The binder covers a patch of β-sheet and an adjoining loop on a YdgH/BhsA/McbA-like domain-containing protein from Serratia. This surface mixes hydrophobic side chains with serine, threonine and tyrosine hydroxyls. The binder is a nanobody of 116 residues, and both chains are numbered sequentially. Nothing here was measured in a lab: the structures are predicted, and every effect is judged by computation.

Target sequence: MTLTRTAALLTLLAALSGCGLMTTTPKPPPPPIAGQAQEVTRAQTFGLEKMTTVSALVHGSPMNVEEAIQKKASASGARYYLIIMNSETVVPGQWYSQAILYR

Starting nanobody: QVQLVESGGGLVQPGGRLRLSCAASGFVSSIGLVQWYRQSPGTERELVAAIIMIDGSVDYGDSVKGRFTISRDNAKTTVYLEMNSLKPEDTATYYCSALTRTGNYWGRGTQVTVSS

This is the structural model for those sequences.
């Protein structure tokens, strides 16, 4: 009985350990474009050097705040950016975005 | 997983001043944007002030610009609203909200009453 309970517990723990298969597989970022920062996914950031984090708060649509982020990233000399927040605030039609910039 | 507690409201005469505090606890490092908004019974909520926590950039509603100042402490756990030259129209319940990756959070509010 004791060995059977131990085996069942180890099997259950092994099944729960499957969460490691949900980690992001690294992917190459796109080729750089001069003067234009490009959005990347988290999978594309693993070999990139982090510069800084930027934010934007604009009235309009999600695309307006994403444009503001892209412009800030390009102006900072970043090649890539990862958007980590992109949400409407408590003010209807006002959008907040935050992105990590990469060289 | 952020909790917010507003304080500092009260009764004040026209032309007076108050300082509101919004104390954040829990996963405070996730907070990107803090806003003060206000609401009186039967009205829509009105943006008062906003602060971007990462760089300290601020914005204000038109009705309070020049009279109110939003700021934060060095630890970025408390956001303040300094209210000067208060008017009867400023009477409302004042709420702070925090926008994070996991959602928007707000407190119970604090009452500000401006009356002679």
């Amino acid at each position: 009985m004791t060995l059977t309970r131990t085996a069942a517990l180890l099997t259950l723990l092994a099944a729960l350990s499957g969460c490691g298969l949900m980690t992001t597989t690294p992917k190459p970022p796109p080729p750089p474009i001069a003067g234009q920062a490009q959005e990347v996914t988290r999978a594309q950031t693993f070999g990139l050097e982090k510069m800084t984090t930027v934010s934007a708060l604009v009235h309009g649509s999600p695309m307006n705040v994403e444009e503001a982020i892209q412009k800030k990233a390009s102006a900072s000399g970043a090649r890539y950016y990862l958007i980590i927040m992109n949400s409407e605030t408590v003010v209807p039609g006002q959008w907040y975005s935050q992105a990590i910039l990469y060289r | 997983q952020v909790q917010l507690v507003e304080s500092g409201g009260g009764l004040v005469q026209p032309g007076g001043r108050l300082r509101l505090s919004c104390a954040a606890s829990g996963f405070v490092s996730s907070i990107g944007l803090v806003q003060w908004y206000r609401q009186s019974p039967g009205t829509e909520r009105e943006l008062v002030a906003a602060i971007i926590m990462i760089d300290g950039s601020v914005d204000y509603g038109d009705s309070v610009k020049g009279r109110f100042t939003i700021s934060r402490d060095n630890a970025k756990t408390t956001v303040y609203l300094e209210m000067n030259s208060l008017k009867p129209e400023d009477t409302a319940t004042y709420y702070c909200s925090a926008l994070t990756r996991t959602g928007n959070y707000w407190g119970r509010g604090t009452q500000v009453t401006v009356s002679s």

In the starting design, the target's Tyr96 meets all three CDR loops, touching binder residues Leu33, Ile52 and Leu99 and hydrogen bonding to the backbone of Gly32. The binder's Gln35, Tyr37, Arg45 and Leu47 hold the target loop from Thr89 to Val91, while its Ile54 and Arg101 rest on the strands. Each variant is made from the best design so far, called the template, and is compared with it.

The first variant tries I54L in CDR2, and predicted binding holds about steady. Isoleucine and leucine both rest against the target's Thr53, so moving the branch of the side chain gains no new partner in this setting. The starting design remains the template.

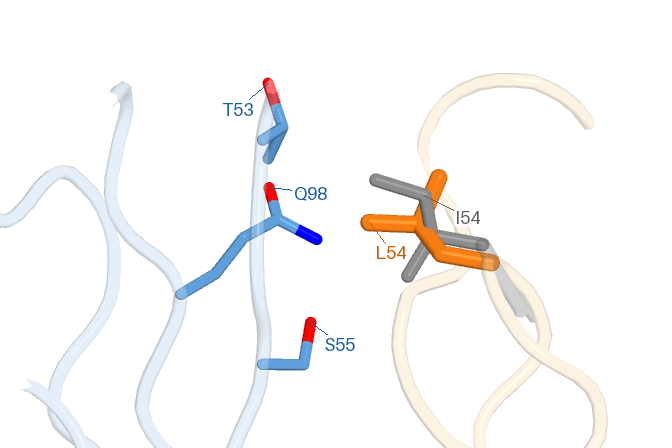
I54L is shown with the old side chain in gray, the new one in orange, and target residues Thr53, Ser55 and Gln98 in blue. In every panel, a dashed line is a polar contact in that particular model; the text goes by what most predictions agree on, which may be fewer bonds.

The L33F variant, edited in CDR1, is predicted to bind far less strongly. Leu33 lies against the target's Leu57, Thr89 and Tyr96, but with phenylalanine the nanobody cannot be placed reliably. The larger ring may be hard to accommodate in this template, though there are no dependable contacts to confirm that. Leucine stays.

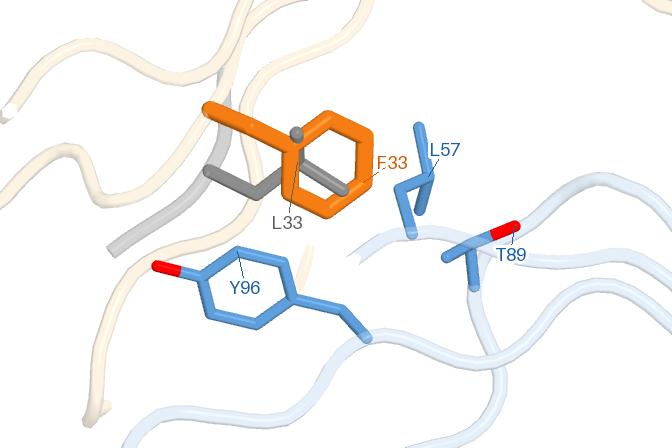
L33F is shown beside target residues Leu57, Thr89 and Tyr96.

In the presence of L33K, modelled binding appears greatly diminished. Again no trustworthy arrangement of the two proteins emerges. Lysine would bring a charge into the largely nonpolar spot that leucine fills, and the cost of stripping water from that charge is a plausible cause. The edit is dropped.

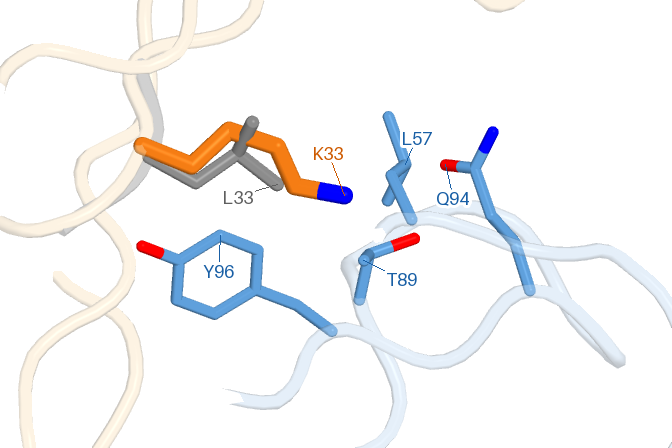
L33K is laid onto the template's pose, near target residues Leu57, Thr89, Gln94 and Tyr96.

For L99Y in CDR3, little or no effect on affinity is expected. Leu99 touches the target's Ser87, Thr89 and Tyr96, whereas tyrosine keeps only Thr89 and adds a hydrogen bond to the backbone of Val90. Elsewhere in the binder, Ile52 reaches target Ala56, Leu33 leaves target Thr89, and Gln35 loses its hydrogen bond to target Gln94. Gains and losses seem to cancel, and the template is unchanged.

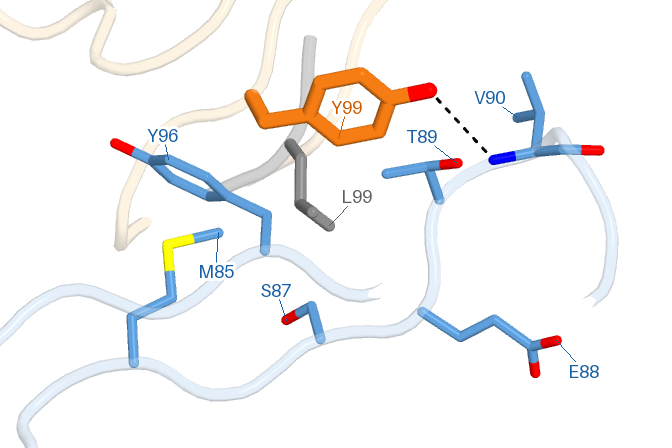
L99Y is shown with target residues Met85, Ser87, Glu88, Thr89, Val90 and Tyr96.

With I52Y tried in CDR2, predicted binding drops sharply. Ile52 sits against the target's Ser55 and Tyr96, and the tyrosine variant has no dependable pose. Its hydroxyl could in principle pair with either residue, but the ring that carries it may be too bulky for the space. The edit is set aside.

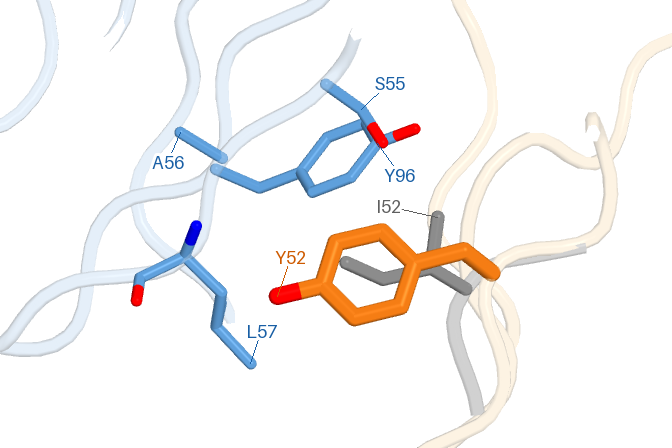
I52Y is shown with target residues Ser55, Ala56, Leu57 and Tyr96.

The L33M variant is predicted to bind less strongly. Methionine preserves the contacts with the target's Leu57 and Tyr96 but gives up Thr89, and the binder's Ile52 comes away from target Ser55. Hydrophobic character alone seems insufficient at position 33, where shape may decide whether a side chain spans both the strands and the loop. The template keeps Leu33.

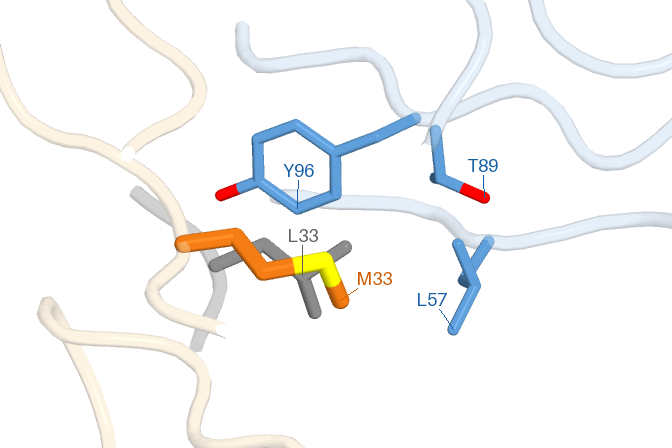
L33M is shown among target residues Leu57, Thr89 and Tyr96.

In the presence of I52D in CDR2 and T100S in CDR3, modelled binding appears enhanced. Where isoleucine only leaned on the target's Ser55 and Tyr96, Asp52 hydrogen bonds to both and still lies against the tyrosine. A short carboxylate is a natural acceptor for two neighbouring hydroxyls. The binder's Ile54 also gains contact with target Gln98, while position 100 only grazes target Met85 before and after. The contacts point toward aspartate, but this variant cannot divide the credit. Both edits enter the template.

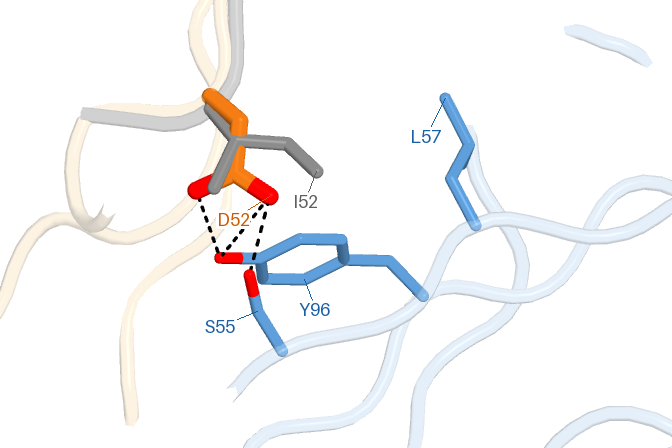
I52D is shown with target residues Ser55, Leu57 and Tyr96.

The expected effect of L33I on affinity is detrimental. Like methionine, isoleucine holds on to the target's Leu57 and Tyr96 and misses Thr89. Two different hydrophobic residues now share the same lost contact and the same outcome, which suggests that reaching the loop matters here. The edit is not kept.

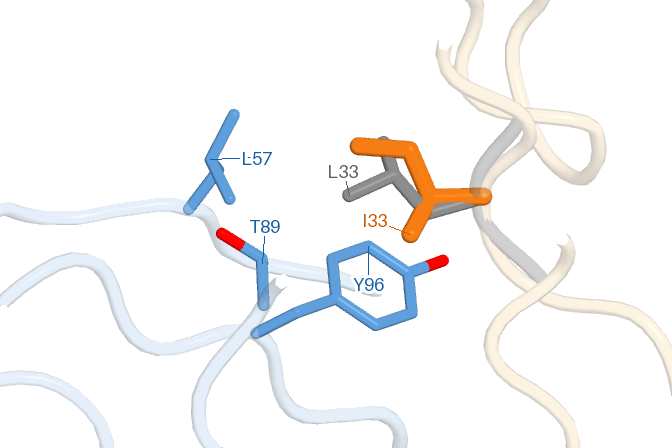
L33I is shown next to target residues Leu57, Thr89 and Tyr96.

When G32P is tried in CDR1, predicted binding drops. The glycine backbone hydrogen bonds to the target's Tyr96, and proline, which is rigid and has no amide hydrogen, replaces that bond with packing against Met85 and Tyr96. The binder's Ser97 and Asn104 find new contacts along target residues Glu88 to Val90, but its Gln35 loses the hold it has on Val90 in the template, and its Ile54 leaves target Thr53. The added packing apparently fails to repay these losses, and glycine stays.

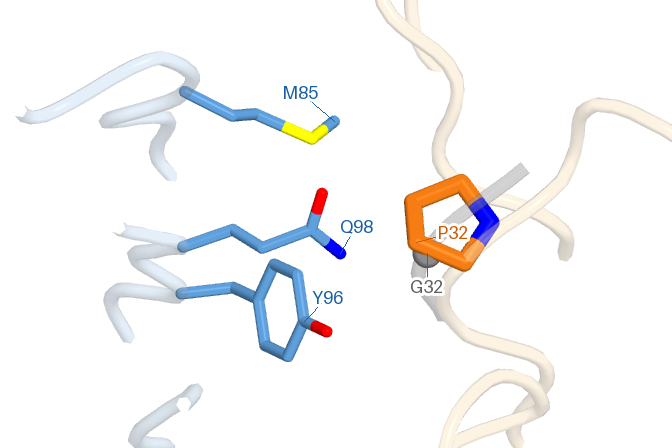
G32P is shown with target residues Met85, Tyr96 and Gln98.

The variant combining G32F and Q35R, both in CDR1, is expected to bind far less strongly. In the template, Gly32 bonds to the target's Tyr96, while Gln35 touches target Thr89 and Val90 and hydrogen bonds to Gln94 and the Val90 backbone. With both binder residues enlarged, no reliable complex is predicted. Either edit could be responsible, and neither is carried forward.

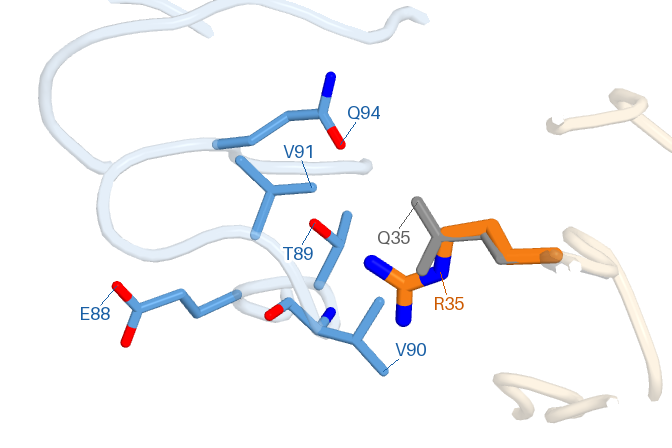
Q35R is laid onto the template's pose, beside target residues Glu88, Thr89, Val90, Val91 and Gln94.

In the presence of G32Y and D52E, modelled binding appears greatly diminished. Glu52 reproduces the hydrogen bonds of aspartate to the target's Ser55 and Tyr96. Tyr32 lies against target Met85 and Tyr96 but, like proline, lacks the backbone bond. Despite some new contacts around the target loop, the binder's Gln35 again releases Val90, and its Ile54 loses target Gln98. The resemblance to G32P casts suspicion on position 32, although the extra length of glutamate may also contribute. The template stands.

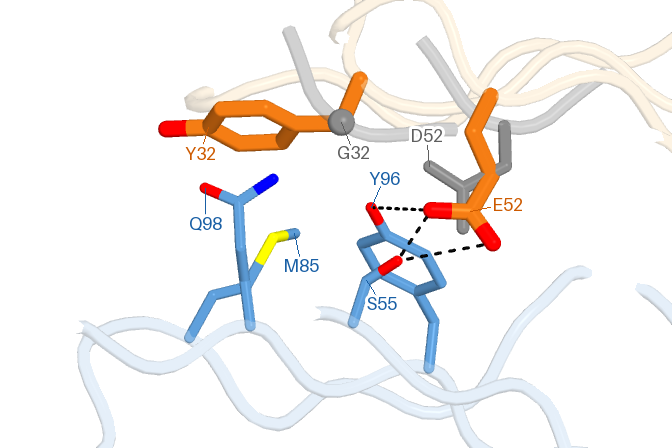
G32Y and D52E are shown with target residues Ser55, Met85, Tyr96 and Gln98.

On the current template, the expected effect of L33F on affinity is beneficial. Phenylalanine touches the same target residues as leucine, Leu57, Thr89 and Tyr96, and its broad ring may cover them more fully. The gain comes even though the binder's Gln35 loses its bond to target Gln94 and its Arg101 comes close to the like charge of target Arg42. Phe33 joins the template.

This same edit fares very badly on the starting design. The two backgrounds differ only by I52D and T100S, so the value of the ring depends on one or both. Since positions 33 and 52 both touch the target's Tyr96, a reasonable inference is that aspartate leaves room that isoleucine does not.

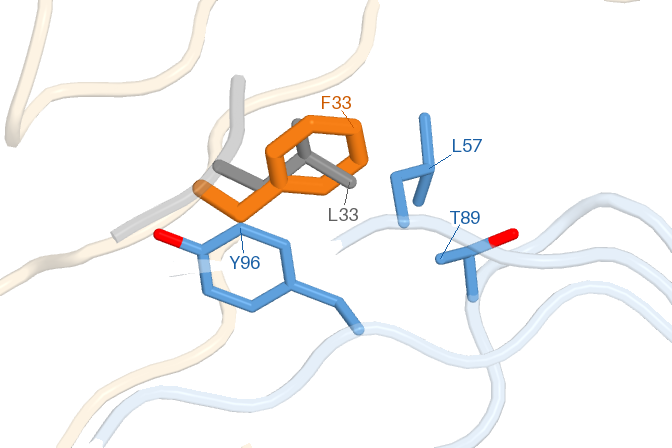
L33F is shown against target residues Leu57, Thr89 and Tyr96.

With D52A tried next, predicted binding falls steeply. Alanine hardly reaches the target's Ser55 and Tyr96, and its side chain cannot hydrogen bond to either. Contacts at the loop rearrange too: the binder's Gln35 trades target Thr89 and Val90 for Gln94, while its Tyr37 and Arg45 pick up target Val91 and Val90, respectively. This single edit isolates Asp52 and supports the importance of its polar bonds. Aspartate is retained.

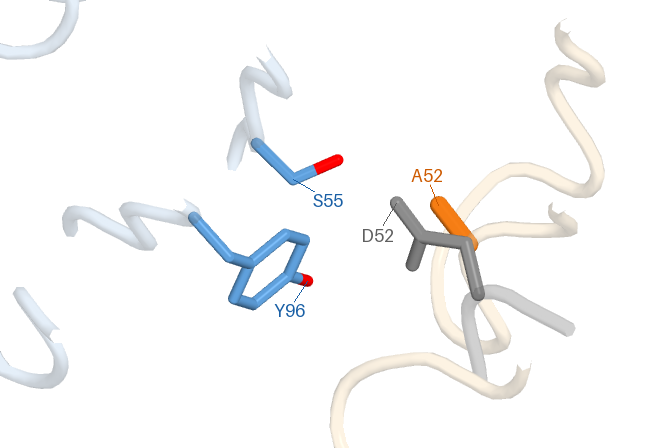
D52A is shown with target residues Ser55 and Tyr96.

The F33E variant is predicted to bind far less strongly. The ring that covers the target's Leu57, Thr89 and Tyr96 is gone, and the nanobody's placement becomes uncertain. Taken with the lysine result, this suggests that the site tolerates neither sign of charge. Phenylalanine stays.

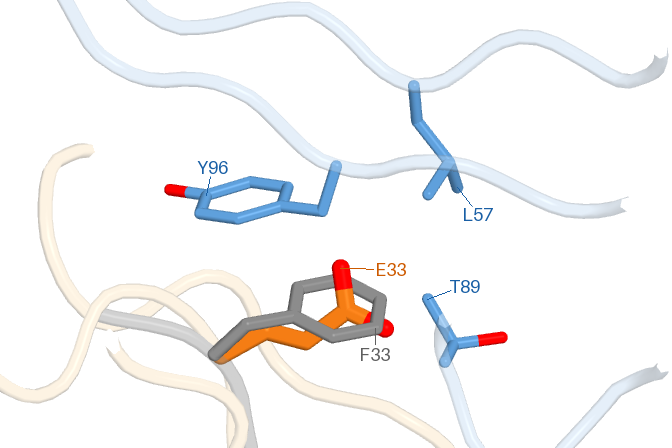
F33E is laid onto the template's pose, near target residues Leu57, Thr89 and Tyr96.

In the presence of I54L, modelled binding of the current template appears enhanced. Ile54 now touches the target's Ser55 and Gln98, and leucine keeps both while extending along the strand to Thr53 and Val54. The binder's Arg101 also gains contact with target Met85. Leucine branches farther from the backbone, which may let it lie across more of the sheet. The edit is neutral on the starting design, so the intervening changes seem to have positioned CDR2 to use this shape. Leu54 is carried forward.

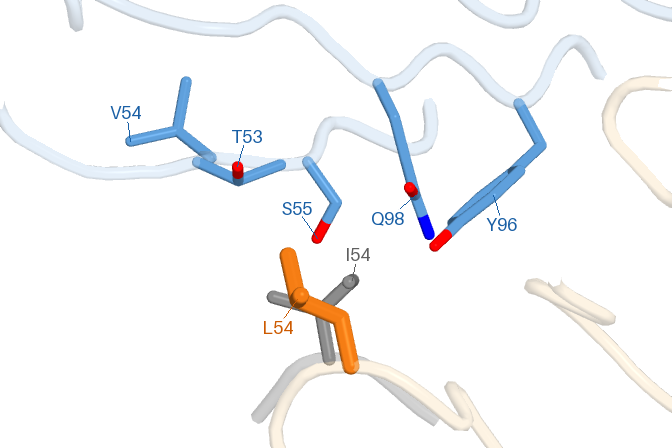
I54L is shown with target residues Thr53, Val54, Ser55, Tyr96 and Gln98.

The expected effect of L54I together with L99Q on affinity is strongly detrimental. Returning to isoleucine gives up the target's Thr53 and Val54. Gln99 keeps target Thr89 but loses Ser87 and Tyr96, and new hydrogen bonds from the binder's Asn104 to target Ser87 and Glu88 do not make up the difference. The reversal undoes the preceding gain, and a polar amide in place of Leu99 plausibly adds to the damage. Both leucines remain.

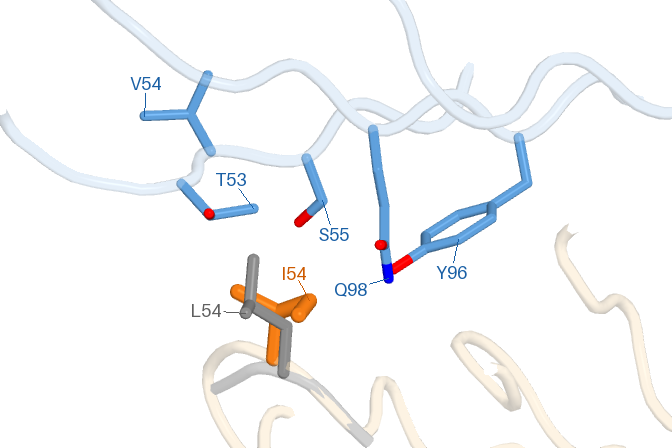
L54I is shown beside target residues Thr53, Val54, Ser55, Tyr96 and Gln98.

When Q35V is tried, predicted binding drops sharply. Gln35 lies along the target loop, hydrogen bonding to Thr89 and the backbone of Val90, whereas the short, nonpolar valine merely brushes target Leu57. The whole nanobody shifts. Its Phe33 slides from target Thr89 toward Ser55 and Ala56, its Gly32 loses the bond to target Tyr96, and its Leu47 leaves target Val91. Glutamine thus seems to help set the register of the entire interface, and it is kept.

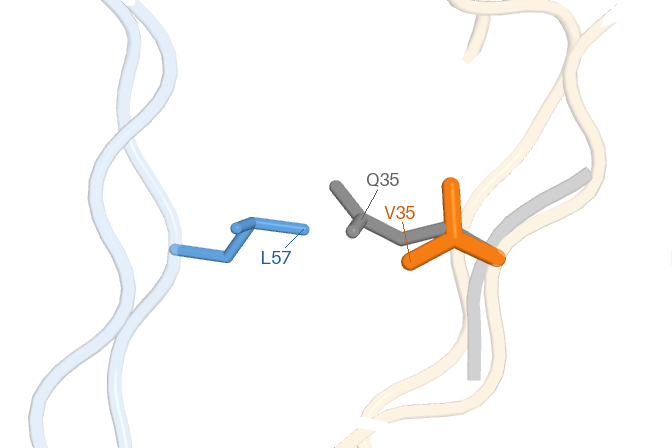
Q35V is shown near target residue Leu57, with the template laid onto the variant's pose.

The S100G variant, edited in CDR3, is expected to bind about as strongly. Serine and glycine each make only glancing contact with the target's Met85, as threonine does in the starting design, so this side chain seems to contribute little. The template keeps serine.

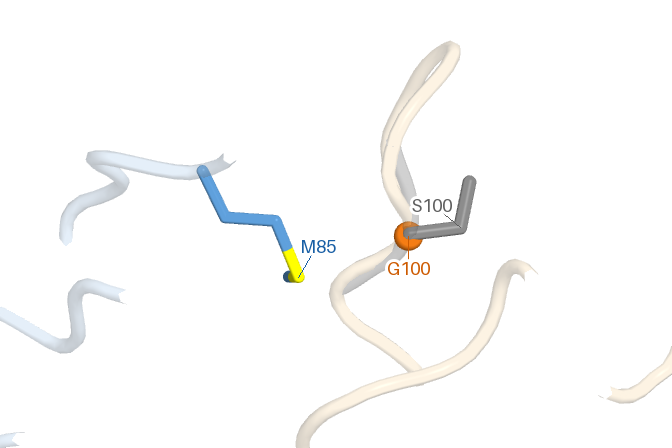
S100G is shown with target residue Met85.

The best design overall carries L33F, I52D, I54L and T100S. It is predicted to bind far better than the starting nanobody, and its interface is modelled with confidence.

Final nanobody: QVQLVESGGGLVQPGGRLRLSCAASGFVSSIGFVQWYRQSPGTERELVAAIDMLDGSVDYGDSVKGRFTISRDNAKTTVYLEMNSLKPEDTATYYCSALSRTGNYWGRGTQVTVSS

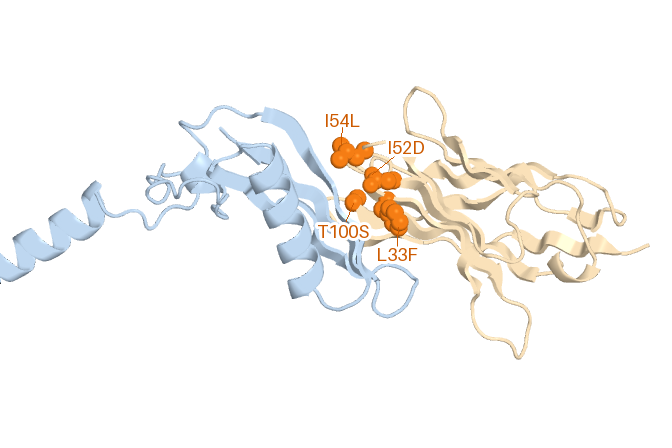
The whole final complex is shown with the target in pale blue, the binder in pale orange, and the side chains that differ from the start as orange spheres.

The predictions favor a binder that surrounds the target's Tyr96 while gripping the loop from Thr89 to Val91. Around the tyrosine, they favor glycine at binder position 32 for its backbone hydrogen bond, and aspartate at 52 to bond with both target Ser55 and Tyr96. Position 33 does best with a hydrophobic side chain that spans target Leu57, Thr89 and Tyr96, preferably phenylalanine once Asp52 and Ser100 are present. In that setting, leucine at 54 covers more of the neighbouring strand than isoleucine. Leucine also suits position 99, where tyrosine is tolerated in the starting design, and position 100 seems to have little preference among the small residues tried. At the loop, the predictions favor the binder's Gln35, accompanied by framework residues Tyr37 and Leu47 against the two target valines.

The changes to avoid, by the same predictions, are a charge at binder position 33 or a side chain there that misses target Thr89, tyrosine or alanine at 52, and a short nonpolar residue at 35. Proline at 32 is also disfavored, while aromatic residues at 32, arginine at 35, glutamate at 52 and glutamine at 99 are suspect only from paired edits. The preferences at 33 and 54 depend on the rest of the binder, so an edit that fails or does nothing on one template can deserve another try after its neighbours change.